# Side-chain swaps in an antibody against an alkene monooxygenase subunit

The target is the gamma subunit of the oxygenase component of a bacterial alkene monooxygenase system.

Target sequence: MSLFPIVGRFVGDFVPHLVAVDTSDTIDQIAEKVAVHTVGRRLPPDPTATGYEVLLDGETLDGGATLEAIMTKREMLPLQWFDVRFKK

Starting antibody Fv, with heavy (HC) and light (LC) chains each numbered sequentially: VH: QVQLVQSGAEVKKPGASVKVSCKGSGYTFTDALIHWVRQAPGQRLEWIGEIYPKYEVPYYNQKFKGRVTLTVDISASTAYMELSSLRSEDTAVYYCARIKMTLSPEFGMDVWGQGTLVTVSS VL: DVVMTQSPLSLPVTPGEPASISCRSSQSLLNEFVGILLNWYLQKPGQSPQLLIYGGSNRFSGVPDRFSGSGSGTDFTLKISRVEAEDVGVYYCMQIVRLPFTFGQGTKVEIK

The predicted pose of the binder on its target:
């Protein structure tokens, strides 16, 4: 397990958040770590949502993948921007 | 120079629709949220909704949900607000404004459009 | 919705005198991550609103230092140390802590 800093941005929120995640976190777990700063605060919960989607450069990531698995397949520097939105 | 330029004034009858445009220039259009605000004569400013151009995701003030539609044309760097089933109470100046998404804590509507007067009269 | 209440609603002032405008919110505007999410705007006659103060107390770029914002949590004040003729217009506070964003009623500042 290794700490990794990201910039999390929930779609519709103007505040990006500096979030410390773990390289063993799944993409779904990262989504929760970002969403907690926005959902139920600046943006209301969406009762029709089935979860969150995470996008990297506009590409939807597999929610079950770990961050370290993603990092194996692409170059990723600290403070990478992760976009999070309600799924569906 | 960062600008938001809106379409011109409109005169409409009750029951009609209006679509106001807001063209951004001098910045990367997908780097900021576009907000819509109106001001009826003698009334306070009222937030209508926002849209995130990158993903085209809108959020609406519940007061207007069902009558307002926010859209963007990213290639034209232009946001649109369409208001349907117009009533005389919808007579107002309609503004677009941006809020930058930035790590700096300078959060606010730092650039506003010039406003678009929409008059609804029978 | 967060209710924003301004006082006074009308503020006639003599040039060179100070002015003070109060804004109160129905819930805290403090965000634990980024601080206070309270803006002040000036709408000069015939113009769009312009941002004066962000974060409760920070002057936006180009805003003269005679403008100052202060406050905490739910109670905020905008002060103009010496009112000039160009400062006439309607001043609004706005919260951006949660949707829908909401404005105060406005305070009309005018020269008497």
């Amino acid at each position: 397990m290794s700490l990794f800093p990201i910039v999390g941005r929930f779609v519709g929120d103007f505040v990006p958040h500096l979030v410390a995640v773990d390289t063993s976190d799944t993409i779904d777990q990262i989504a929760e770590k970002v969403a907690v700063h926005t959902v139920g605060r600046r943006l209301p919960p969406d009762p029709t949502a089935t979860g969150y989607e995470v996008l990297l450069d506009g590409e939807t990531l597999d929610g079950g993948a770990t961050l370290e698995a993603i990092m194996t397949k692409r170059e990723m520097l600290p403070l990478q921007w992760f976009d999070v939105r309600f799924k569906k | 120079q960062v600008q938001l330029v809106q379409s011109g004034a409109e005169v409409k009858k009750p029951g009609a629709s209006v679509k106001v445009s807001c063209k951004g220039s001098g910045y990367t259009f997908t780097d900021a949220l576009i907000h819509w605000v109106r001001q009826a004569p003698g009334q306070r400013l009222e937030w209508i909704g926002e849209i995130y151009p990158k993903y085209e995701v809108p959020y609406y003030n519940q007061k207007f949900k069902g009558r307002v539609t926010l859209t963007v044309d990213i290639s034209a760097s232009t946001a649109y607000m369409e208001l349907s089933s117009l009533r005389s109470e919808d007579t107002a100046v309609y503004y677009c404004a941006r809020i930058k998404m930035t790590l700096s804590p300078e959060f606010g509507m730092d650039v506003w459009g010039q406003g678009t007067l929409v008059t609804v009269s029978s | 919705d967060v209710v924003m209440t301004q006082s006074p609603l009308s503020l006639p002032v003599t040039p060179g005198e100070p002015a003070s405008i109060s804004c109160r919110s129905s819930q805290s505007l403090l965000n634990e991550f980024v601080g206070i999410l309270l803006n002040w705007y000036l709408q000069k006659p015939g113009q769009s609103p312009q941002l004066l103060i962000y974060g409760g107390s920070n002057r936006f770029s180009g805003v003269p230092d005679r403008f100052s914002g202060s406050g905490s949590g739910t109670d905020f004040t905008l002060k103009i140390s010496r009112v000039e003729a160009e400062d006439v217009g309607v001043y609004y506070c706005m919260q951006i802590v949660r949707l829908p964003f909401t404005f105060g009623q406005g305070t009309k500042v005018e020269i008497k």

All structures and binding effects here come from computation rather than experiment.

## Trial 1: LC position 96

Swapping LC isoleucine 96 to glycine is predicted to weaken binding. The isoleucine rests against target Phe14, and its backbone hydrogen-bonds to target Arg42. The variant cannot be placed reliably, but removing the side chain probably uncovers part of the phenyl ring and loosens CDR-L3. The isoleucine stays.

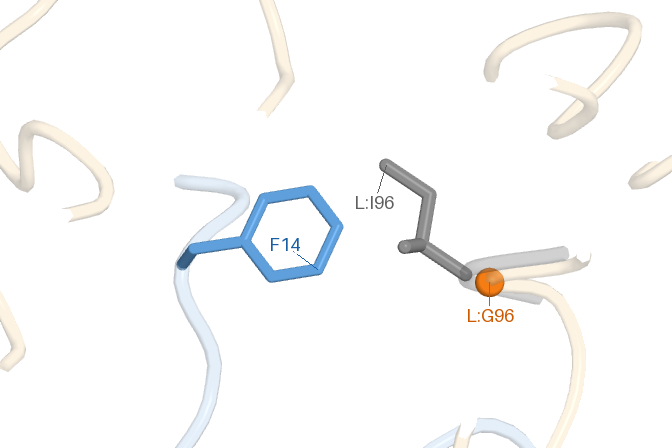
LC isoleucine 96 to glycine near target Phe14, overlaid on the earlier pose, with the old residue gray, the new one orange and the target blue. Only one of the repeated predictions is pictured each time, with dashes for its possible hydrogen bonds; the text counts only contacts that most of the models share.

## Trial 2: HC position 54

Changing HC lysine 54 to histidine leaves predicted binding about the same, so the lysine is kept. This CDR-H2 residue forms a salt bridge with target Asp83 but also sits near the like charge of target Arg9. A mostly neutral histidine may give up attraction and repulsion together, though its modelled position is too uncertain to confirm that.

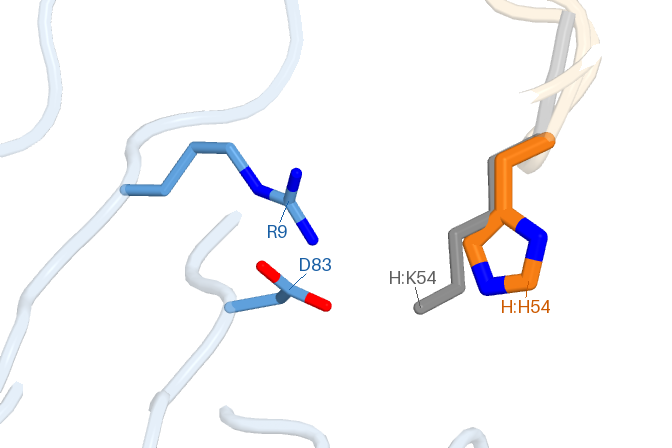
HC lysine 54 to histidine, with target Arg9 and Asp83.

## Trial 3: LC position 32

With the swap of LC glutamate 32 to aspartate, the modelled interface improves. Both acids form a salt bridge with target Arg41, and nearby LC Val34 now meets target Val15. The shorter side chain may draw CDR-L1 closer while preserving the charge pair. This becomes the best design so far.

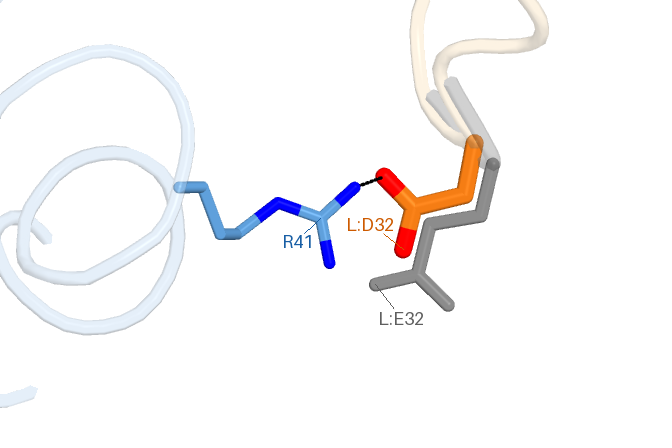
LC glutamate 32 to aspartate, beside target Arg41.

## Trial 4: HC position 99

The predicted effect of HC isoleucine 99 to tryptophan is strongly negative, and the swap is dropped. The isoleucine, in CDR-H3, is one of several side chains surrounding target Phe14. No dependable arrangement emerges for the variant; a likely reading is that an indole is too bulky for this already occupied space.

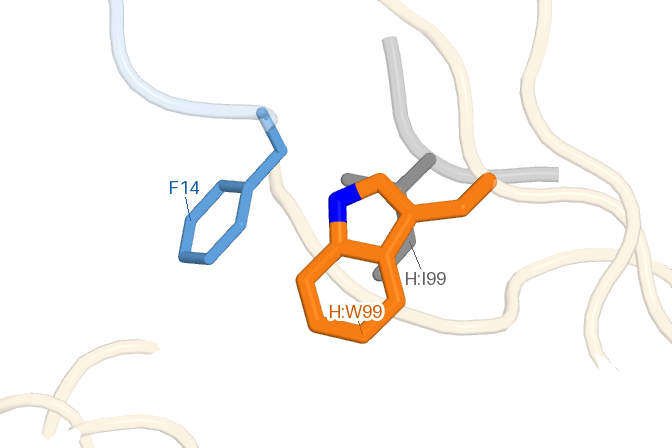
HC isoleucine 99 to tryptophan, beside target Phe14.

## Trial 5: LC position 37

Swapping LC leucine 37 to valine is predicted to weaken binding greatly. The leucine reaches target Phe14 from CDR-L1. Valine is also hydrophobic, but it is shorter and branches nearer the backbone, so it may fall short of the ring. That is an inference, since the variant's binding geometry is unresolved. The leucine remains.

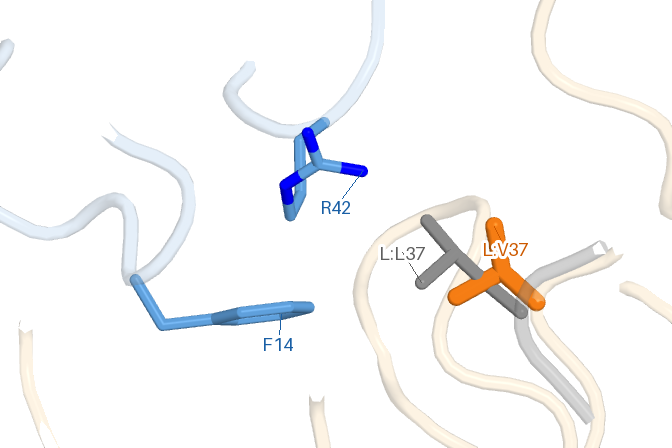
LC leucine 37 to valine, overlaid on the earlier pose, with target Phe14 and Arg42.

## Trial 6: LC position 31

For LC asparagine 31 to aspartate, the predicted effect is strongly positive. The asparagine only grazes target Arg41 and Arg42, whereas the aspartate makes a salt bridge with Arg42. The two side chains have nearly the same shape, so the gain probably comes from placing negative charge beside this basic loop. The swap joins LC Asp32 in the best design so far.

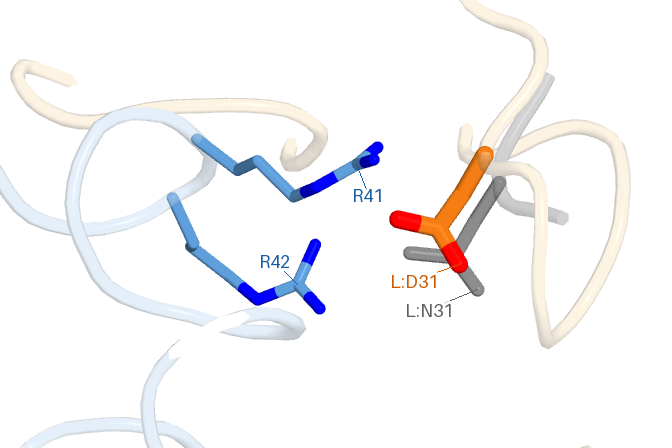
LC asparagine 31 to aspartate, with target Arg41 and Arg42.

## Trial 7: HC position 59

On changing HC tyrosine 59 to arginine, the modelled interface deteriorates sharply. In the best design so far, this CDR-H2 tyrosine has no persistent target contact. The arginine touches target Leu43, but contacts disappear elsewhere: HC Leu33 with target Gly12, HC Leu103 with target Trp81, and the hydrogen bond from LC Arg98 to the target Arg41 backbone. Added positive charge near the target's basic loop may shift the whole fit. The tyrosine is retained.

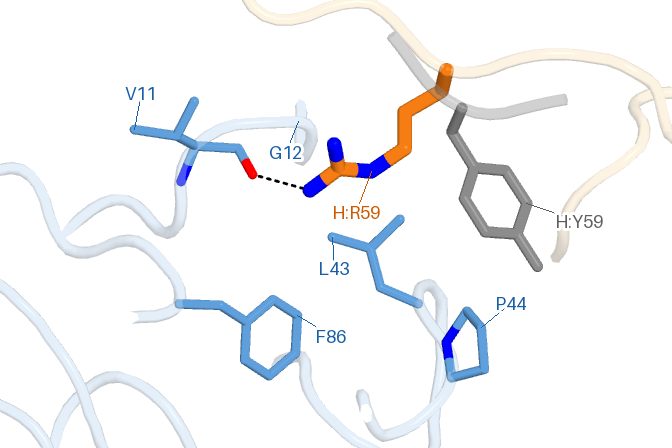
HC tyrosine 59 to arginine, with target Val11, Gly12, Leu43, Pro44 and Phe86.

## Trial 8: LC position 98

The swap of LC arginine 98 to lysine makes little difference to predicted binding. The arginine, in CDR-L3, hydrogen-bonds to the backbone of target Arg41 and lies against target Arg42, while lysine only brushes both. Those arginine contacts therefore seem to bring little net benefit. The swap is not carried forward.

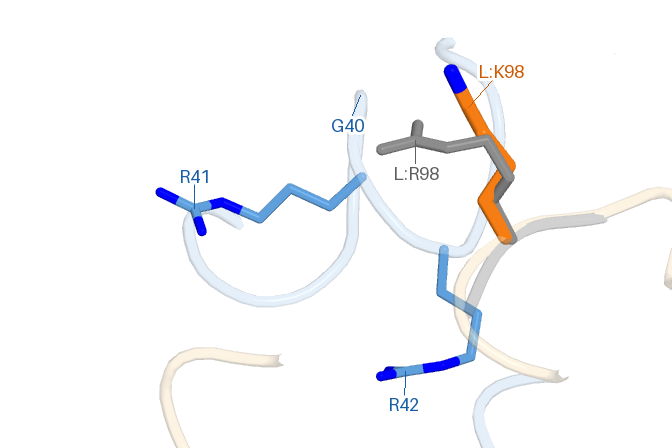
LC arginine 98 to lysine, with target Gly40, Arg41 and Arg42.

## Trial 9: HC position 101

Changing HC methionine 101 to isoleucine is predicted to strengthen binding. The methionine contacts only target Phe14; the isoleucine keeps that contact and adds target Arg9 and Pro16. A branched, less flexible side chain may fill this space by CDR-H3 more snugly and lose less freedom on binding. It becomes part of the best design so far.

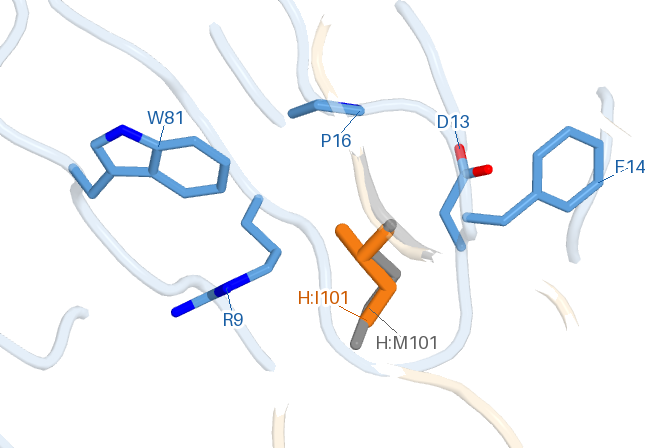
HC methionine 101 to isoleucine, among target Arg9, Asp13, Phe14, Pro16 and Trp81.

## Trial 10: HC position 55

Swapping HC tyrosine 55 to threonine has a large negative predicted effect. From CDR-H2, the tyrosine lies across target Val11, Leu55 and Asp83 and hydrogen-bonds to that aspartate. Threonine keeps only the Val11 contact. It also has a hydroxyl, but apparently lacks the reach to cover this patch, so the tyrosine stays.

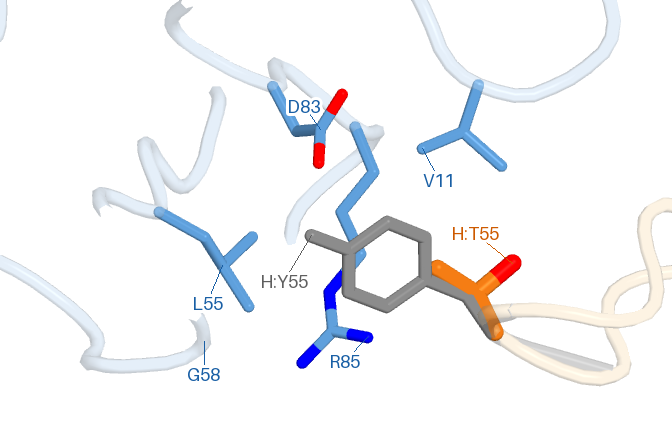
HC tyrosine 55 to threonine, with target Val11, Leu55, Gly58, Asp83 and Arg85.

## Trial 11: LC position 98

With LC arginine 98 to glutamine, predicted binding is essentially unchanged. Glutamine still leans on target Arg42 but loses the contact with target Arg41, including the hydrogen bond to its backbone. Together with the lysine result, this suggests that neither that bond nor the positive charge is essential. The arginine is left in place.

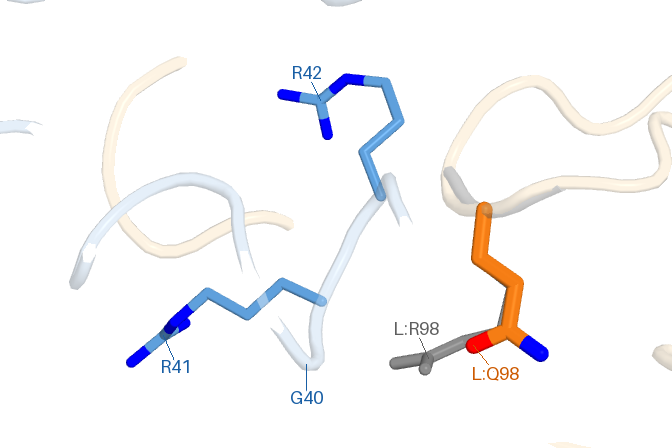
LC arginine 98 to glutamine, with target Gly40, Arg41 and Arg42.

## Trial 12: HC position 55

The swap of HC tyrosine 55 to tryptophan is predicted to weaken binding and is set aside. Tryptophan preserves the contacts with target Val11, Leu55 and Asp83, hydrogen bond included, and adds target Gly58. Elsewhere, HC Leu33 reaches target Asp13, and HC Tyr59 hydrogen-bonds to the target Val11 backbone. These contacts do not explain the decline, a reminder that touching more of the target need not help.

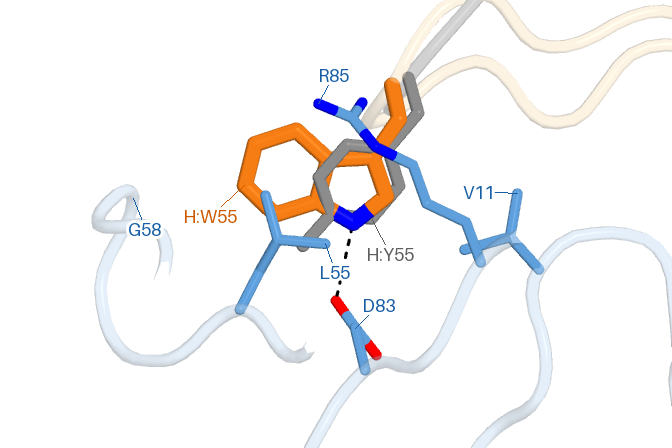
HC tyrosine 55 to tryptophan, with target Val11, Leu55, Gly58, Asp83 and Arg85.

## Trial 13: LC position 98

After the swap of LC arginine 98 to tryptophan, the modelled interface deteriorates badly. The indole rests on target Arg41 but loses the hydrogen bond to its backbone and the contact with target Arg42. The main-chain hydrogen bond to Arg42 also moves from LC Leu99 to LC Val97. A new salt bridge from LC Asp31 to target Arg41 and a contact between HC Leu33 and target Asp13 do not compensate. Since lysine and glutamine are tolerated, the likely trouble is rigid bulk displacing CDR-L3. The swap is discarded.

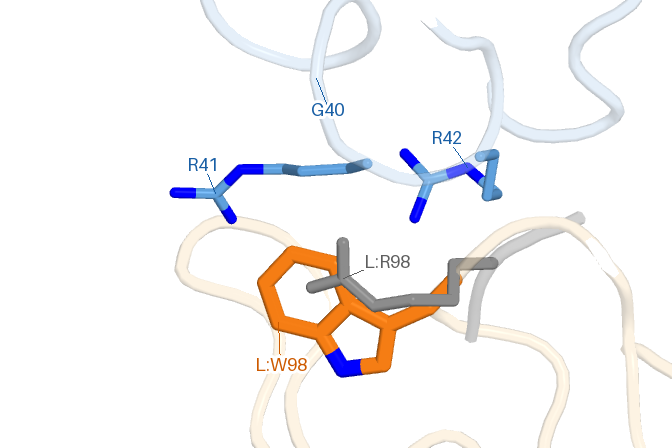
LC arginine 98 to tryptophan, with target Gly40, Arg41 and Arg42.

## Trial 14: HC position 55

Changing HC tyrosine 55 to arginine is predicted to weaken binding severely. Arginine still touches target Val11 and Leu55 and forms a salt bridge with target Asp83, but HC Lys54 loses its own bridge to that acid. Hydrogen bonds gained from HC Tyr52 to target Asp83 and from HC Tyr59 to the target Val11 backbone do not rescue it. The adjacent positive side chains probably compete for one partner. Tyrosine, which outperforms all three replacements, is kept.

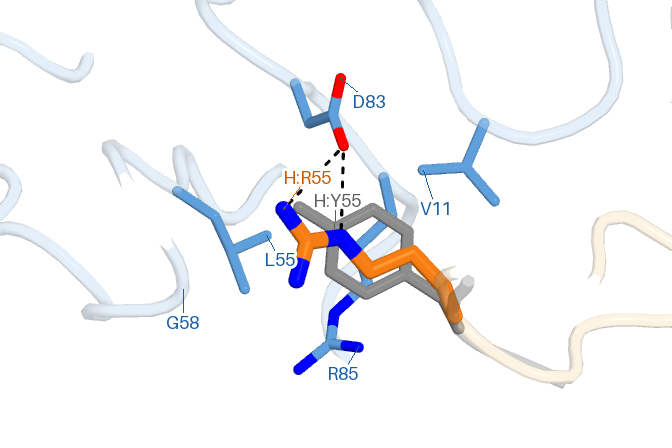
HC tyrosine 55 to arginine, with target Val11, Leu55, Gly58, Asp83 and Arg85.

## Trial 15: HC position 52

The predicted effect of HC tyrosine 52 to aspartate is positive, and the swap is adopted. The tyrosine's hydrogen bond to target Arg9 becomes a salt bridge. The aspartate stays against target Val11 and also meets target Gly12, hydrogen-bonding to its backbone. HC Lys54 no longer sits close to Arg9, so better charge matching around CDR-H2 is a plausible cause.

The surroundings adjust as well. HC Leu33 gains target Asp13, HC Tyr59 hydrogen-bonds to the target Val11 backbone, and HC Ile101 reaches target Trp81, while both HC Ile101 and LC Leu37 lose contact with target Phe14.

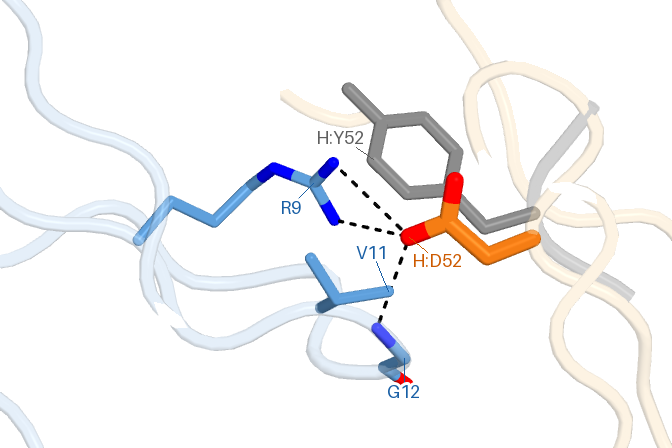
HC tyrosine 52 to aspartate, with target Arg9, Val11 and Gly12.

## The final design and what the target favors

The best design overall carries LC Asp31, LC Asp32, HC Asp52 and HC Ile101. Its interface is modelled with confidence, and it is predicted to bind far better than the starting antibody.

Final sequence: VH: QVQLVQSGAEVKKPGASVKVSCKGSGYTFTDALIHWVRQAPGQRLEWIGEIDPKYEVPYYNQKFKGRVTLTVDISASTAYMELSSLRSEDTAVYYCARIKITLSPEFGMDVWGQGTLVTVSS VL: DVVMTQSPLSLPVTPGEPASISCRSSQSLLDDFVGILLNWYLQKPGQSPQLLIYGGSNRFSGVPDRFSGSGSGTDFTLKISRVEAEDVGVYYCMQIVRLPFTFGQGTKVEIK

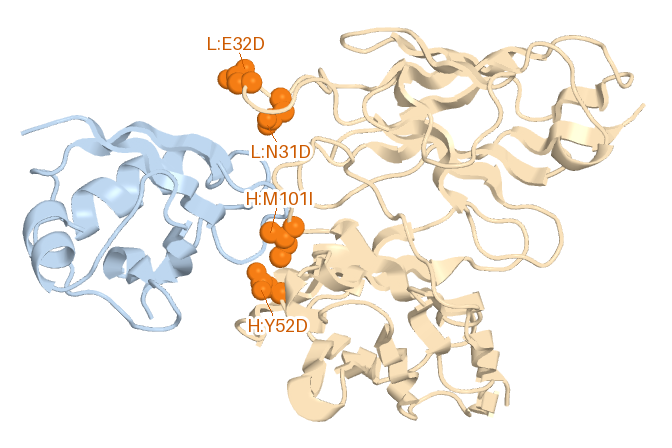
The whole final complex, with the target pale blue, the antibody pale orange and the side chains that differ from the start as orange spheres.

The predictions favor a closely fitted hydrophobic pocket around target Phe14, lined in the final design by HC Leu33, Ile99 and Phe107 and LC Ile96 and Phe101. Size appears to matter in both directions, since tryptophan at HC 99, glycine at LC 96 and valine at nearby LC 37 all fare worse. Beside the pocket, isoleucine is preferred to methionine at HC 101.

Around that core, they favor short acidic side chains facing the target's arginines: HC Asp52 for Arg9, LC Asp32 for Arg41 and LC Asp31 for Arg42. Of the residues tried at HC 55, tyrosine does best, covering target Val11 and Leu55 while hydrogen-bonding to target Asp83. LC 98 accepts flexible polar side chains, charged or neutral. The predictions argue against arginine at HC 55 or HC 59, and against a bulky indole at LC 98, next to the main-chain hydrogen bond between LC Leu99 and target Arg42.